A tryptophan with glycines for neighbours marks the site studied here on a polyketide cyclase from Mycobacteriaceae.

Target: MTEECIAAGITIDAAAETVFDVLADPAAHVAIGRGGGVRHAVDGERLIAAGQIFRMGMYHDGHPNKNYEMSNRVEVFDRPRAIAWQPGAEPRHIPGRGTDDGPVEWGGWIWRYDLEAVTADRTDVTLSYDWSQVPLENRDIEFPPFGPEHLDTSLKNLAELAERA

Starting design, a 69-residue minibinder: MKLKASDFSGFSGEIDPNFIWLVLLVLRLVKKGESNEEIEKFLDYVEEKFSGAKEKIKELIKKYKKLKQ

The predicted pose of the binder on its target:
Amino acid sequence: MTEECIAAGITIDAAAETVFDVLADPAAHVAIGRGGGVRHAVDGERLIAAGQIFRMGMYHDGHPNKNYEMSNRVEVFDRPRAIAWQPGAEPRHIPGRGTDDGPVEWGGWIWRYDLEAVTADRTDVTLSYDWSQVPLENRDIEFPPFGPEHLDTSLKNLAELAERA
Amino acid sequence: MKLKASDFSGFSGEIDPNFIWLVLLVLRLVKKGESNEEIEKFLDYVEEKFSGAKEKIKELIKKYKKLKQ
């Protein structure tokens, strides 16, 4: 059986609603995704529903503009139990696609946080990365495209934010 | 042969899993025969800057040109 989803967990000393509301704030994703090139939230609006798209400013030395954007569509918004999104890119952020606007190219992989209150002030958080829906034509990259520590680092960063909120 | 985020870490060691997906999307344009000056400059740059990615990018381009024919 081929694995197409990985997960890691942490217990956070905060209420589930507090943890969820950090995740629903795109500005907080800068700290959560530190080390992965995330630089700023483009829009700044809090997330309130599935179907919302939020954009994150990114940096990579290999990109022609260095600074580029990723779009994220909220796929699950079940406060305070679960939130998930699918990354994608507008054509103008893909080298060689020219200047014309077009629909976001969605990647097919899903970031998902599941939250379970252990007590009123403690929450078990599971972060998962699911690439089961990535099209075959996009499978010439390694999935997951990152080392095993990536999920644990994101969870630690989330905990630091949520425990201070 | 598959691209990895570590193929593009460069000197800083920074890992961005989204960037390798963007590289793949560009390689798909090459597969379709839609290469252009911007694409060629981009691929030359990443091949030169990220020595770990160079051979993999070349092999994928060869693979895609064979499938086109």

All structures and outcomes are computed, with binding changes reflecting how a structure prediction model rates each variant's interface. Mutations are always in the binder.

## Trial 1: Position 4

What does K4L do in the binder's opening loop? It is predicted to impair binding greatly. K4 lies against target E142, whereas the variant cannot be placed reliably. Lysine may suit this acidic neighbour better than leucine does.

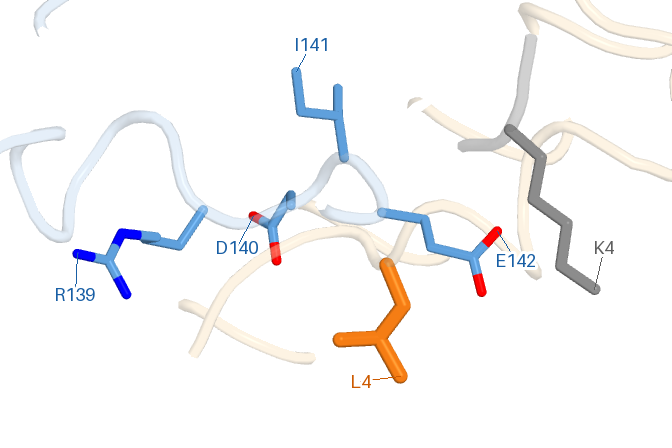
K4L overlaid on the earlier pose near target R139 to E142, with the old side chain gray, the new orange and target residues blue. Each close-up shows one of several predicted models, with close polar atoms joined by dashes; the text goes by what most predictions agree on, which may be fewer bonds.

## Trial 2: Positions 18 and 29

How does N18L/L29S, in helix 1, fare? It is far inferior by the score. L18 keeps target M70 and adds Y68, but the short S29 loses target R97 and only grazes P95. The binder shifts, and neither mutation can be blamed separately.

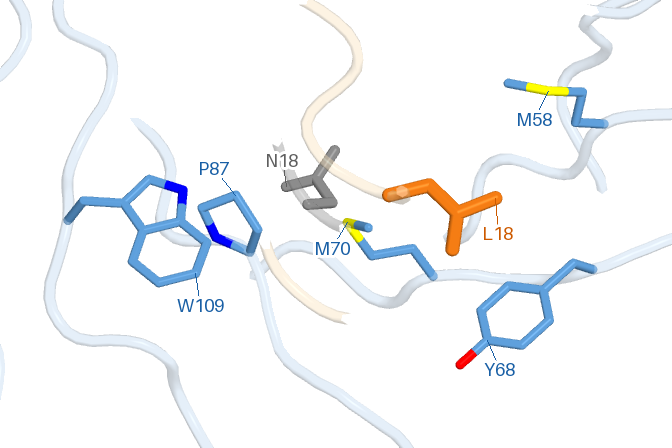
N18L beside target M58, Y68 and M70.

## Trial 3: Position 39

What follows from I39S in helix 2? The design is predicted to bind more tightly and becomes the running best. Isoleucine rests on target G96, while serine only brushes P95 and G96. Elsewhere, binder I15 gains target F146, and binder F19 gains packing and a backbone hydrogen bond with target Y68. Less bulk may let the binder settle better.

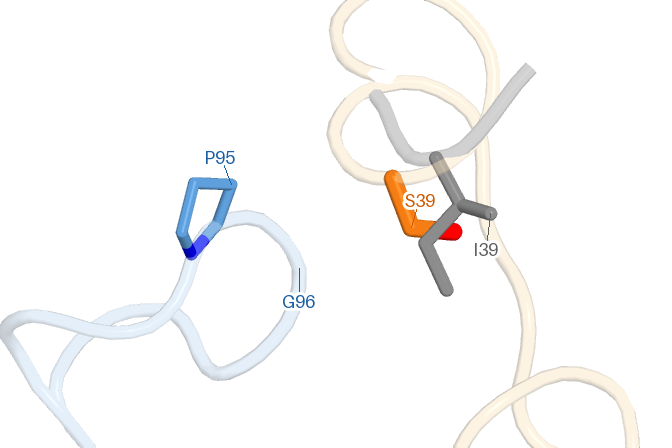
I39S beside target P95 and G96.

## Trial 4: Positions 19 and 39

How does F19Y/S39F compare? Predicted binding is much weaker, and no dependable pose emerges. One mutation adds a hydroxyl to the ring lying on target H60, G62, H63 and Y68; the other adds bulk near G96. Either could cause crowding.

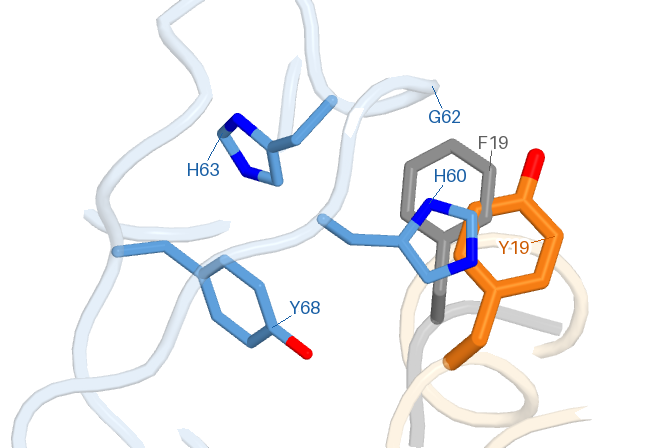
F19Y beside target H60, G62, H63 and Y68.

## Trial 5: Position 19

What about F19N alone? It is predicted to impair binding severely. Of phenylalanine's four target partners, asparagine keeps only H60, and the pose moves. A broad nonpolar ring seems to cover this patch as a small amide cannot.

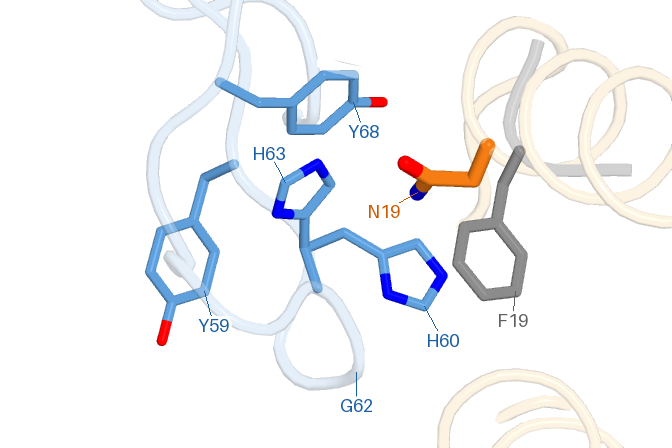
F19N beside target H60, G62, H63 and Y68.

## Trial 6: Positions 15 and 16

What does I15N/D16L do just before helix 1? The variant is inferior by the score. Position 15 trades target F146 for V38 and M58. Leucine cannot make aspartate's hydrogen bond to target Y68 and also leaves H60, while binder F19 loses several contacts.

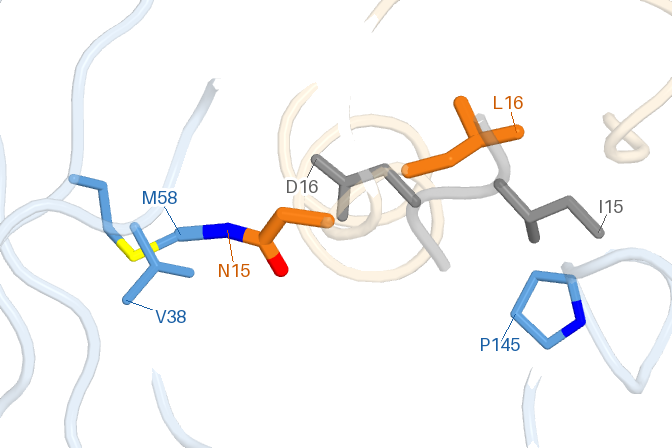
I15N/D16L near target V38, M58 and P145, with the old binder overlaid on the new pose.

## Trial 7: Positions 2 and 27

How does K2I/L27Y fare? It is predicted to bind far more weakly. In the opening loop, I2 keeps target I141 and E142 but loses D140, an acid that plausibly favors lysine. Position 27, in helix 1, has no lasting target contact either way, so any effect there is presumably indirect.

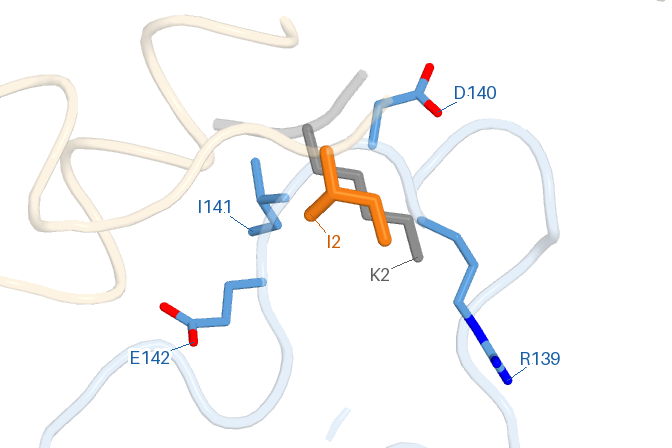
K2I beside target R139 to E142.

## Trial 8: Positions 18 and 24

What comes of N18T/L24W in helix 1? The pair is predicted to impair binding. T18 keeps target M58 but loses M70. W24 leaves target D140, reaches G107 and W109, and hydrogen-bonds to the N138 backbone. The binder shifts, so the larger ring's gains may come at a cost elsewhere.

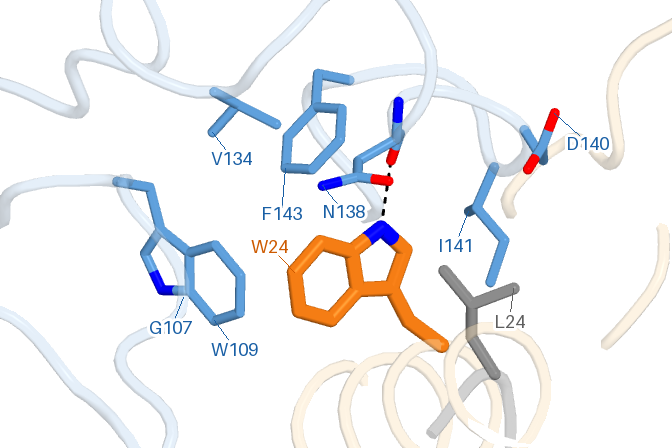
L24W among target G107, W109, N138 and I141.

## Trial 9: Positions 3 and 50

How does L3W/F50D, in two loops, compare? By the score it is far inferior. L3 makes backbone hydrogen bonds with target D140 and E142, and W3 keeps only the latter. Aspartate at 50 gives up the ring's packing on target H60 and G62. Either loss could matter.

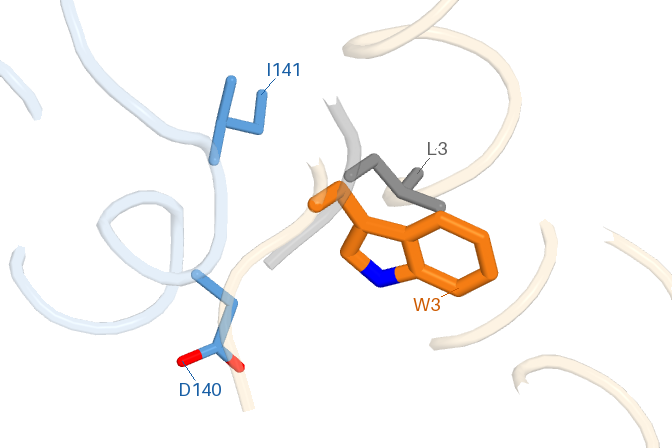
L3W beside target D140 and I141.

## Trial 10: Positions 15 and 45

What does I15V/Y45W do? Binding is predicted to weaken. The shorter V15 no longer reaches target F146. In helix 2, Y45 spans target G62, H63 and P64 and hydrogen-bonds to K66, whereas tryptophan retains only G62 despite its size.

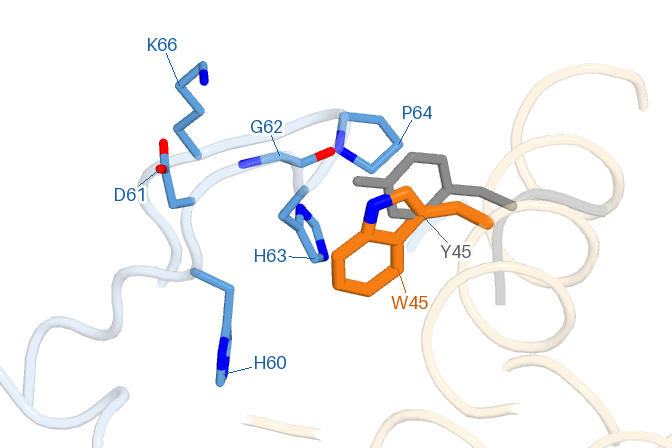
Y45W beside target G62, H63, P64 and K66.

## Trial 11: Position 28

What follows from R28K in helix 1? Predicted binding is essentially unchanged, and the running best keeps R28. Lysine loses the salt bridge to target E105 but still touches E137 and hydrogen-bonds to N138, suggesting that the bridge is dispensable.

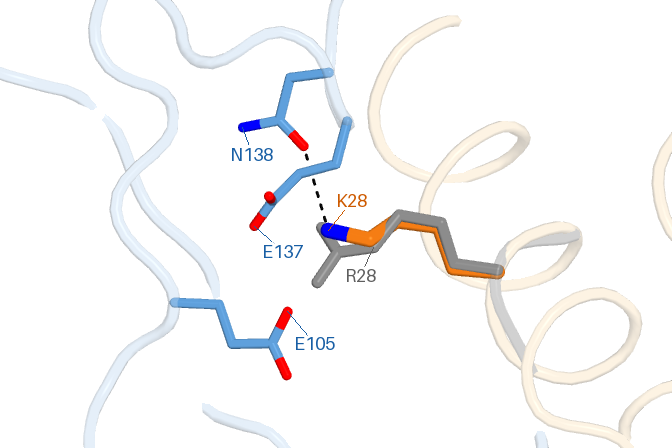
R28K beside target E105, E137 and N138.

## Trial 12: Position 45

How does Y45I fare? It is predicted to bind more weakly. Isoleucine holds only target P64, losing G62, H63 and the hydrogen bond to K66. A new salt bridge from binder K49 to target D61 does not compensate. Tyrosine's flat ring and hydroxyl seem well matched to this loop.

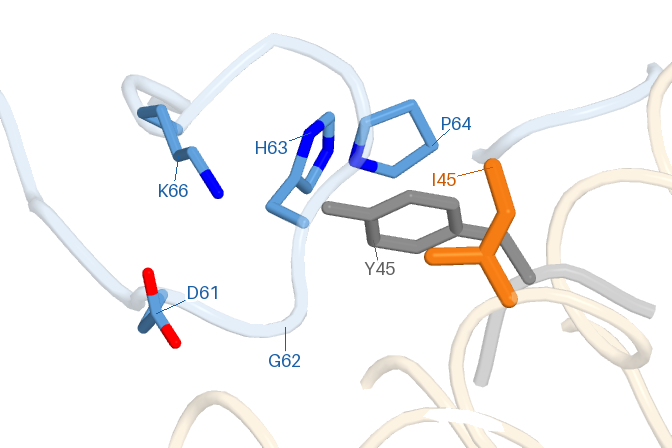
Y45I beside target D61 to P64 and K66.

## Trial 13: Position 8

What does F8N do in the opening loop? It is predicted to impair binding sharply. F8 only grazes target H60, and N8 only grazes E142, so direct contacts explain little. The pose changes and binder K2 loses target D140 to E142, hinting that the ring organizes the binder's loop.

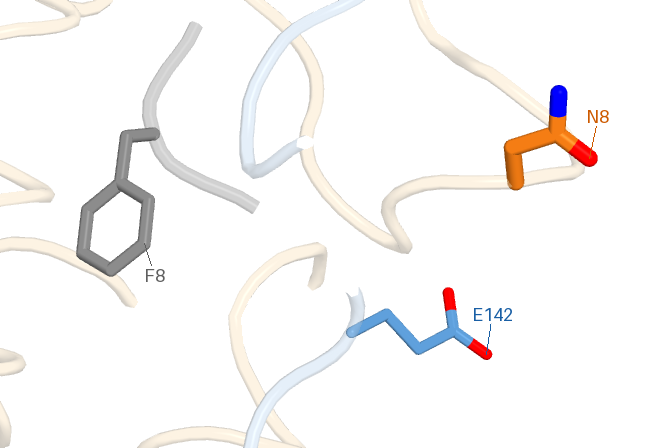
F8N near target E142, with the old binder overlaid on the new pose.

## Trial 14: Positions 18 and 19

How does N18M/F19H compare? It is markedly inferior by the score. M18 adds target W109 to M58 and M70. H19 hydrogen-bonds to target H60 but loses G62, H63 and Y68. That echoes F19N, although the two mutations are not separated here.

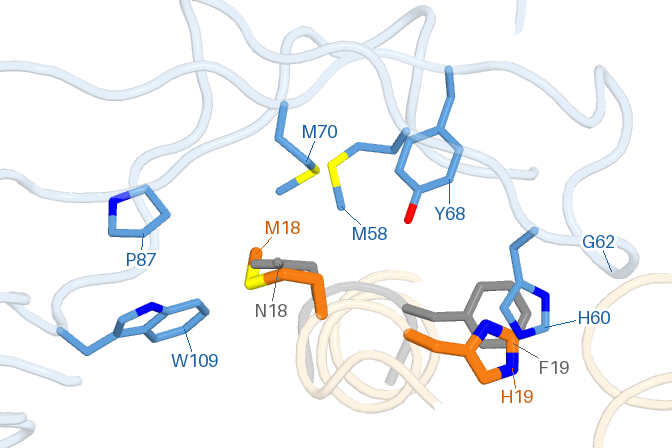
N18M/F19H among target M58, H60, Y68, M70 and W109.

## Trial 15: Positions 14 and 39

What comes of E14K/S39D? The design is predicted to bind much more weakly, with no trustworthy placement. Loop residue E14 only skims target G35, and S39 skims P95 and G96. Such light contacts explain little, though lysine could be repelled by nearby target R39.

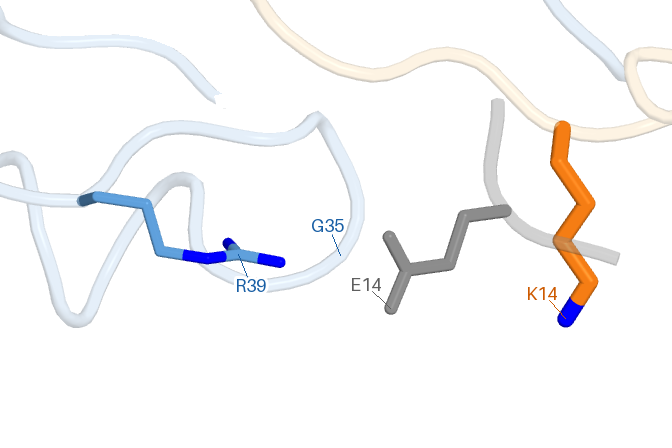
E14K overlaid on the earlier pose near target G35 and R39.

## Trial 16: Positions 2 and 16

How does K2F/D16T fare? Predicted binding falls steeply. F2 adds target R139 but brings no positive charge to D140 and E142. T16 touches target G36 in place of H60 and loses the Y68 hydrogen bond. Either change could outweigh the added packing.

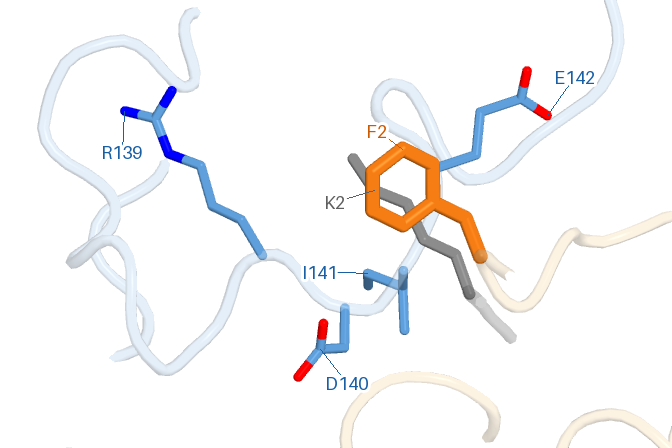
K2F beside target R139 to E142.

## Trial 17: Positions 20 and 21

What does I20V/W21F do in helix 1? The variant is superior by the score and becomes the running best. V20 still rests on target I141. F21 keeps target G88, G107, W109 and I141 while giving up M70, A89, E105, W106 and N138. Binder K2 and A5 gain hydrogen bonds to the backbones of target R139 and P145, respectively. Smaller side chains may seat the helix better, but the credit belongs to the pair.

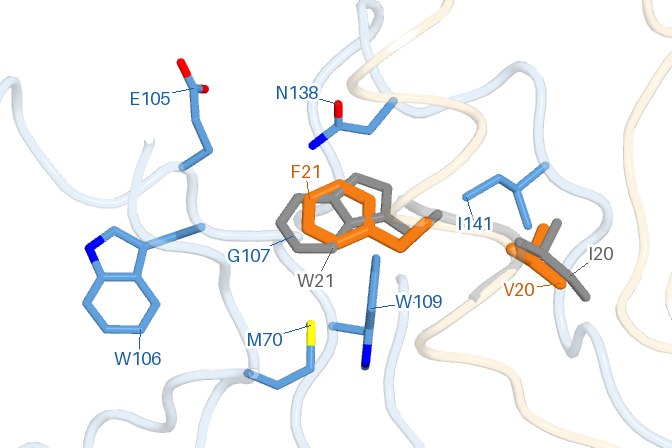
I20V/W21F among target M70, G107, W109 and I141.

## Trial 18: Position 26

What follows from V26H in helix 1? It is predicted to impair binding greatly. Histidine keeps valine's contact with target P95 and adds I94, but binder L22 loses I94, L29 loses G96 and F19 loses packing on Y68. The larger ring probably displaces its neighbours.

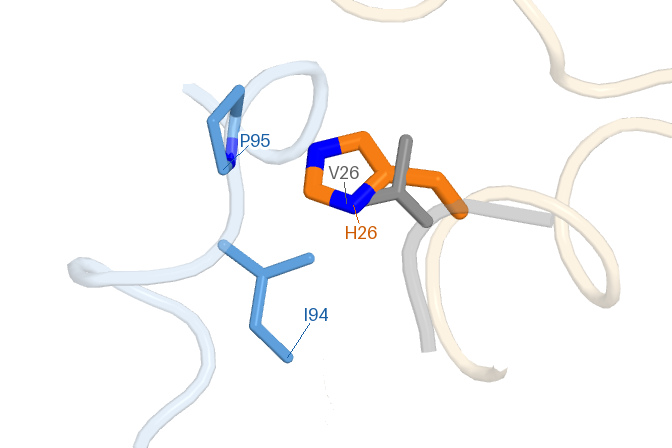
V26H beside target I94 and P95.

## Trial 19: Positions 16 and 26

How does D16G/V26Y compare? It is predicted to bind far more weakly. Glycine, lacking a side chain, loses target G36, H60 and the Y68 hydrogen bond. Y26 still touches only target P95. Both lost anchoring and added bulk are plausible causes.

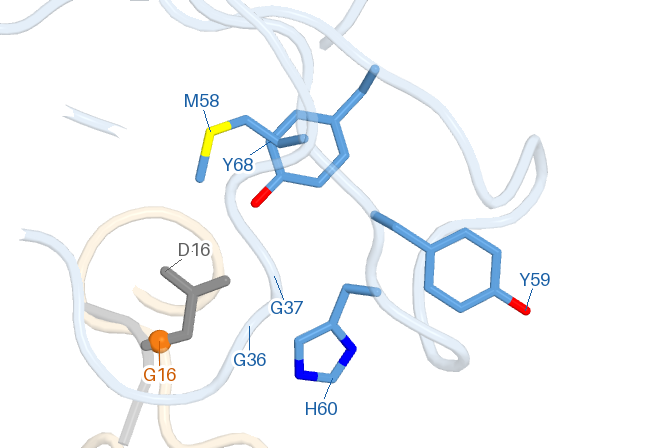
D16G beside target G36, H60 and Y68.

## What the target favors

The best design overall carries I20V/W21F/I39S. Its modelled interface is confident, and it is predicted to bind more tightly than the start.

Final design: MKLKASDFSGFSGEIDPNFVFLVLLVLRLVKKGESNEESEKFLDYVEEKFSGAKEKIKELIKKYKKLKQ

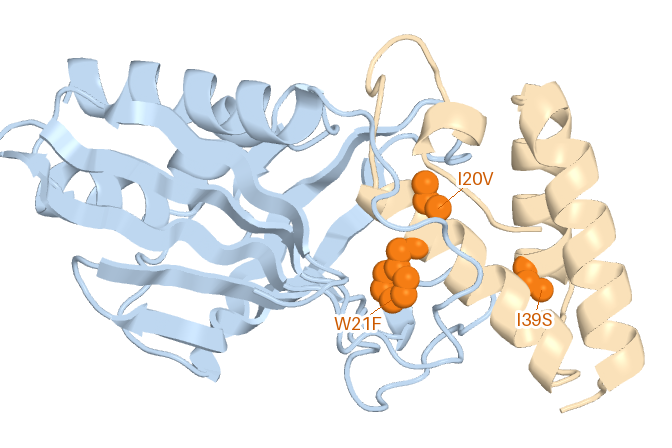
The final complex, with the target pale blue, the binder pale orange and changed side chains as orange spheres.

Binder helix 1 carries the core of the interface. The predictions favor F19 across target H60, G62, H63 and Y68, the compact V20/F21 pair toward target I141 and W109, and a small nonpolar V26 against target P95. Arginine or lysine serves at 28.

Around this core, they favor a small S39 near target G96, Y45 along the target loop from G62 to K66, and F8 and K4 in the opening loop. Evidence for keeping binder K2 by the acidic loop, I15 on target F146 and D16 bonded to target Y68 is less direct, since these change only in pairs.

The predictions argue against polar replacements at 19, rings at 26, and adding bulk merely to touch more of the target.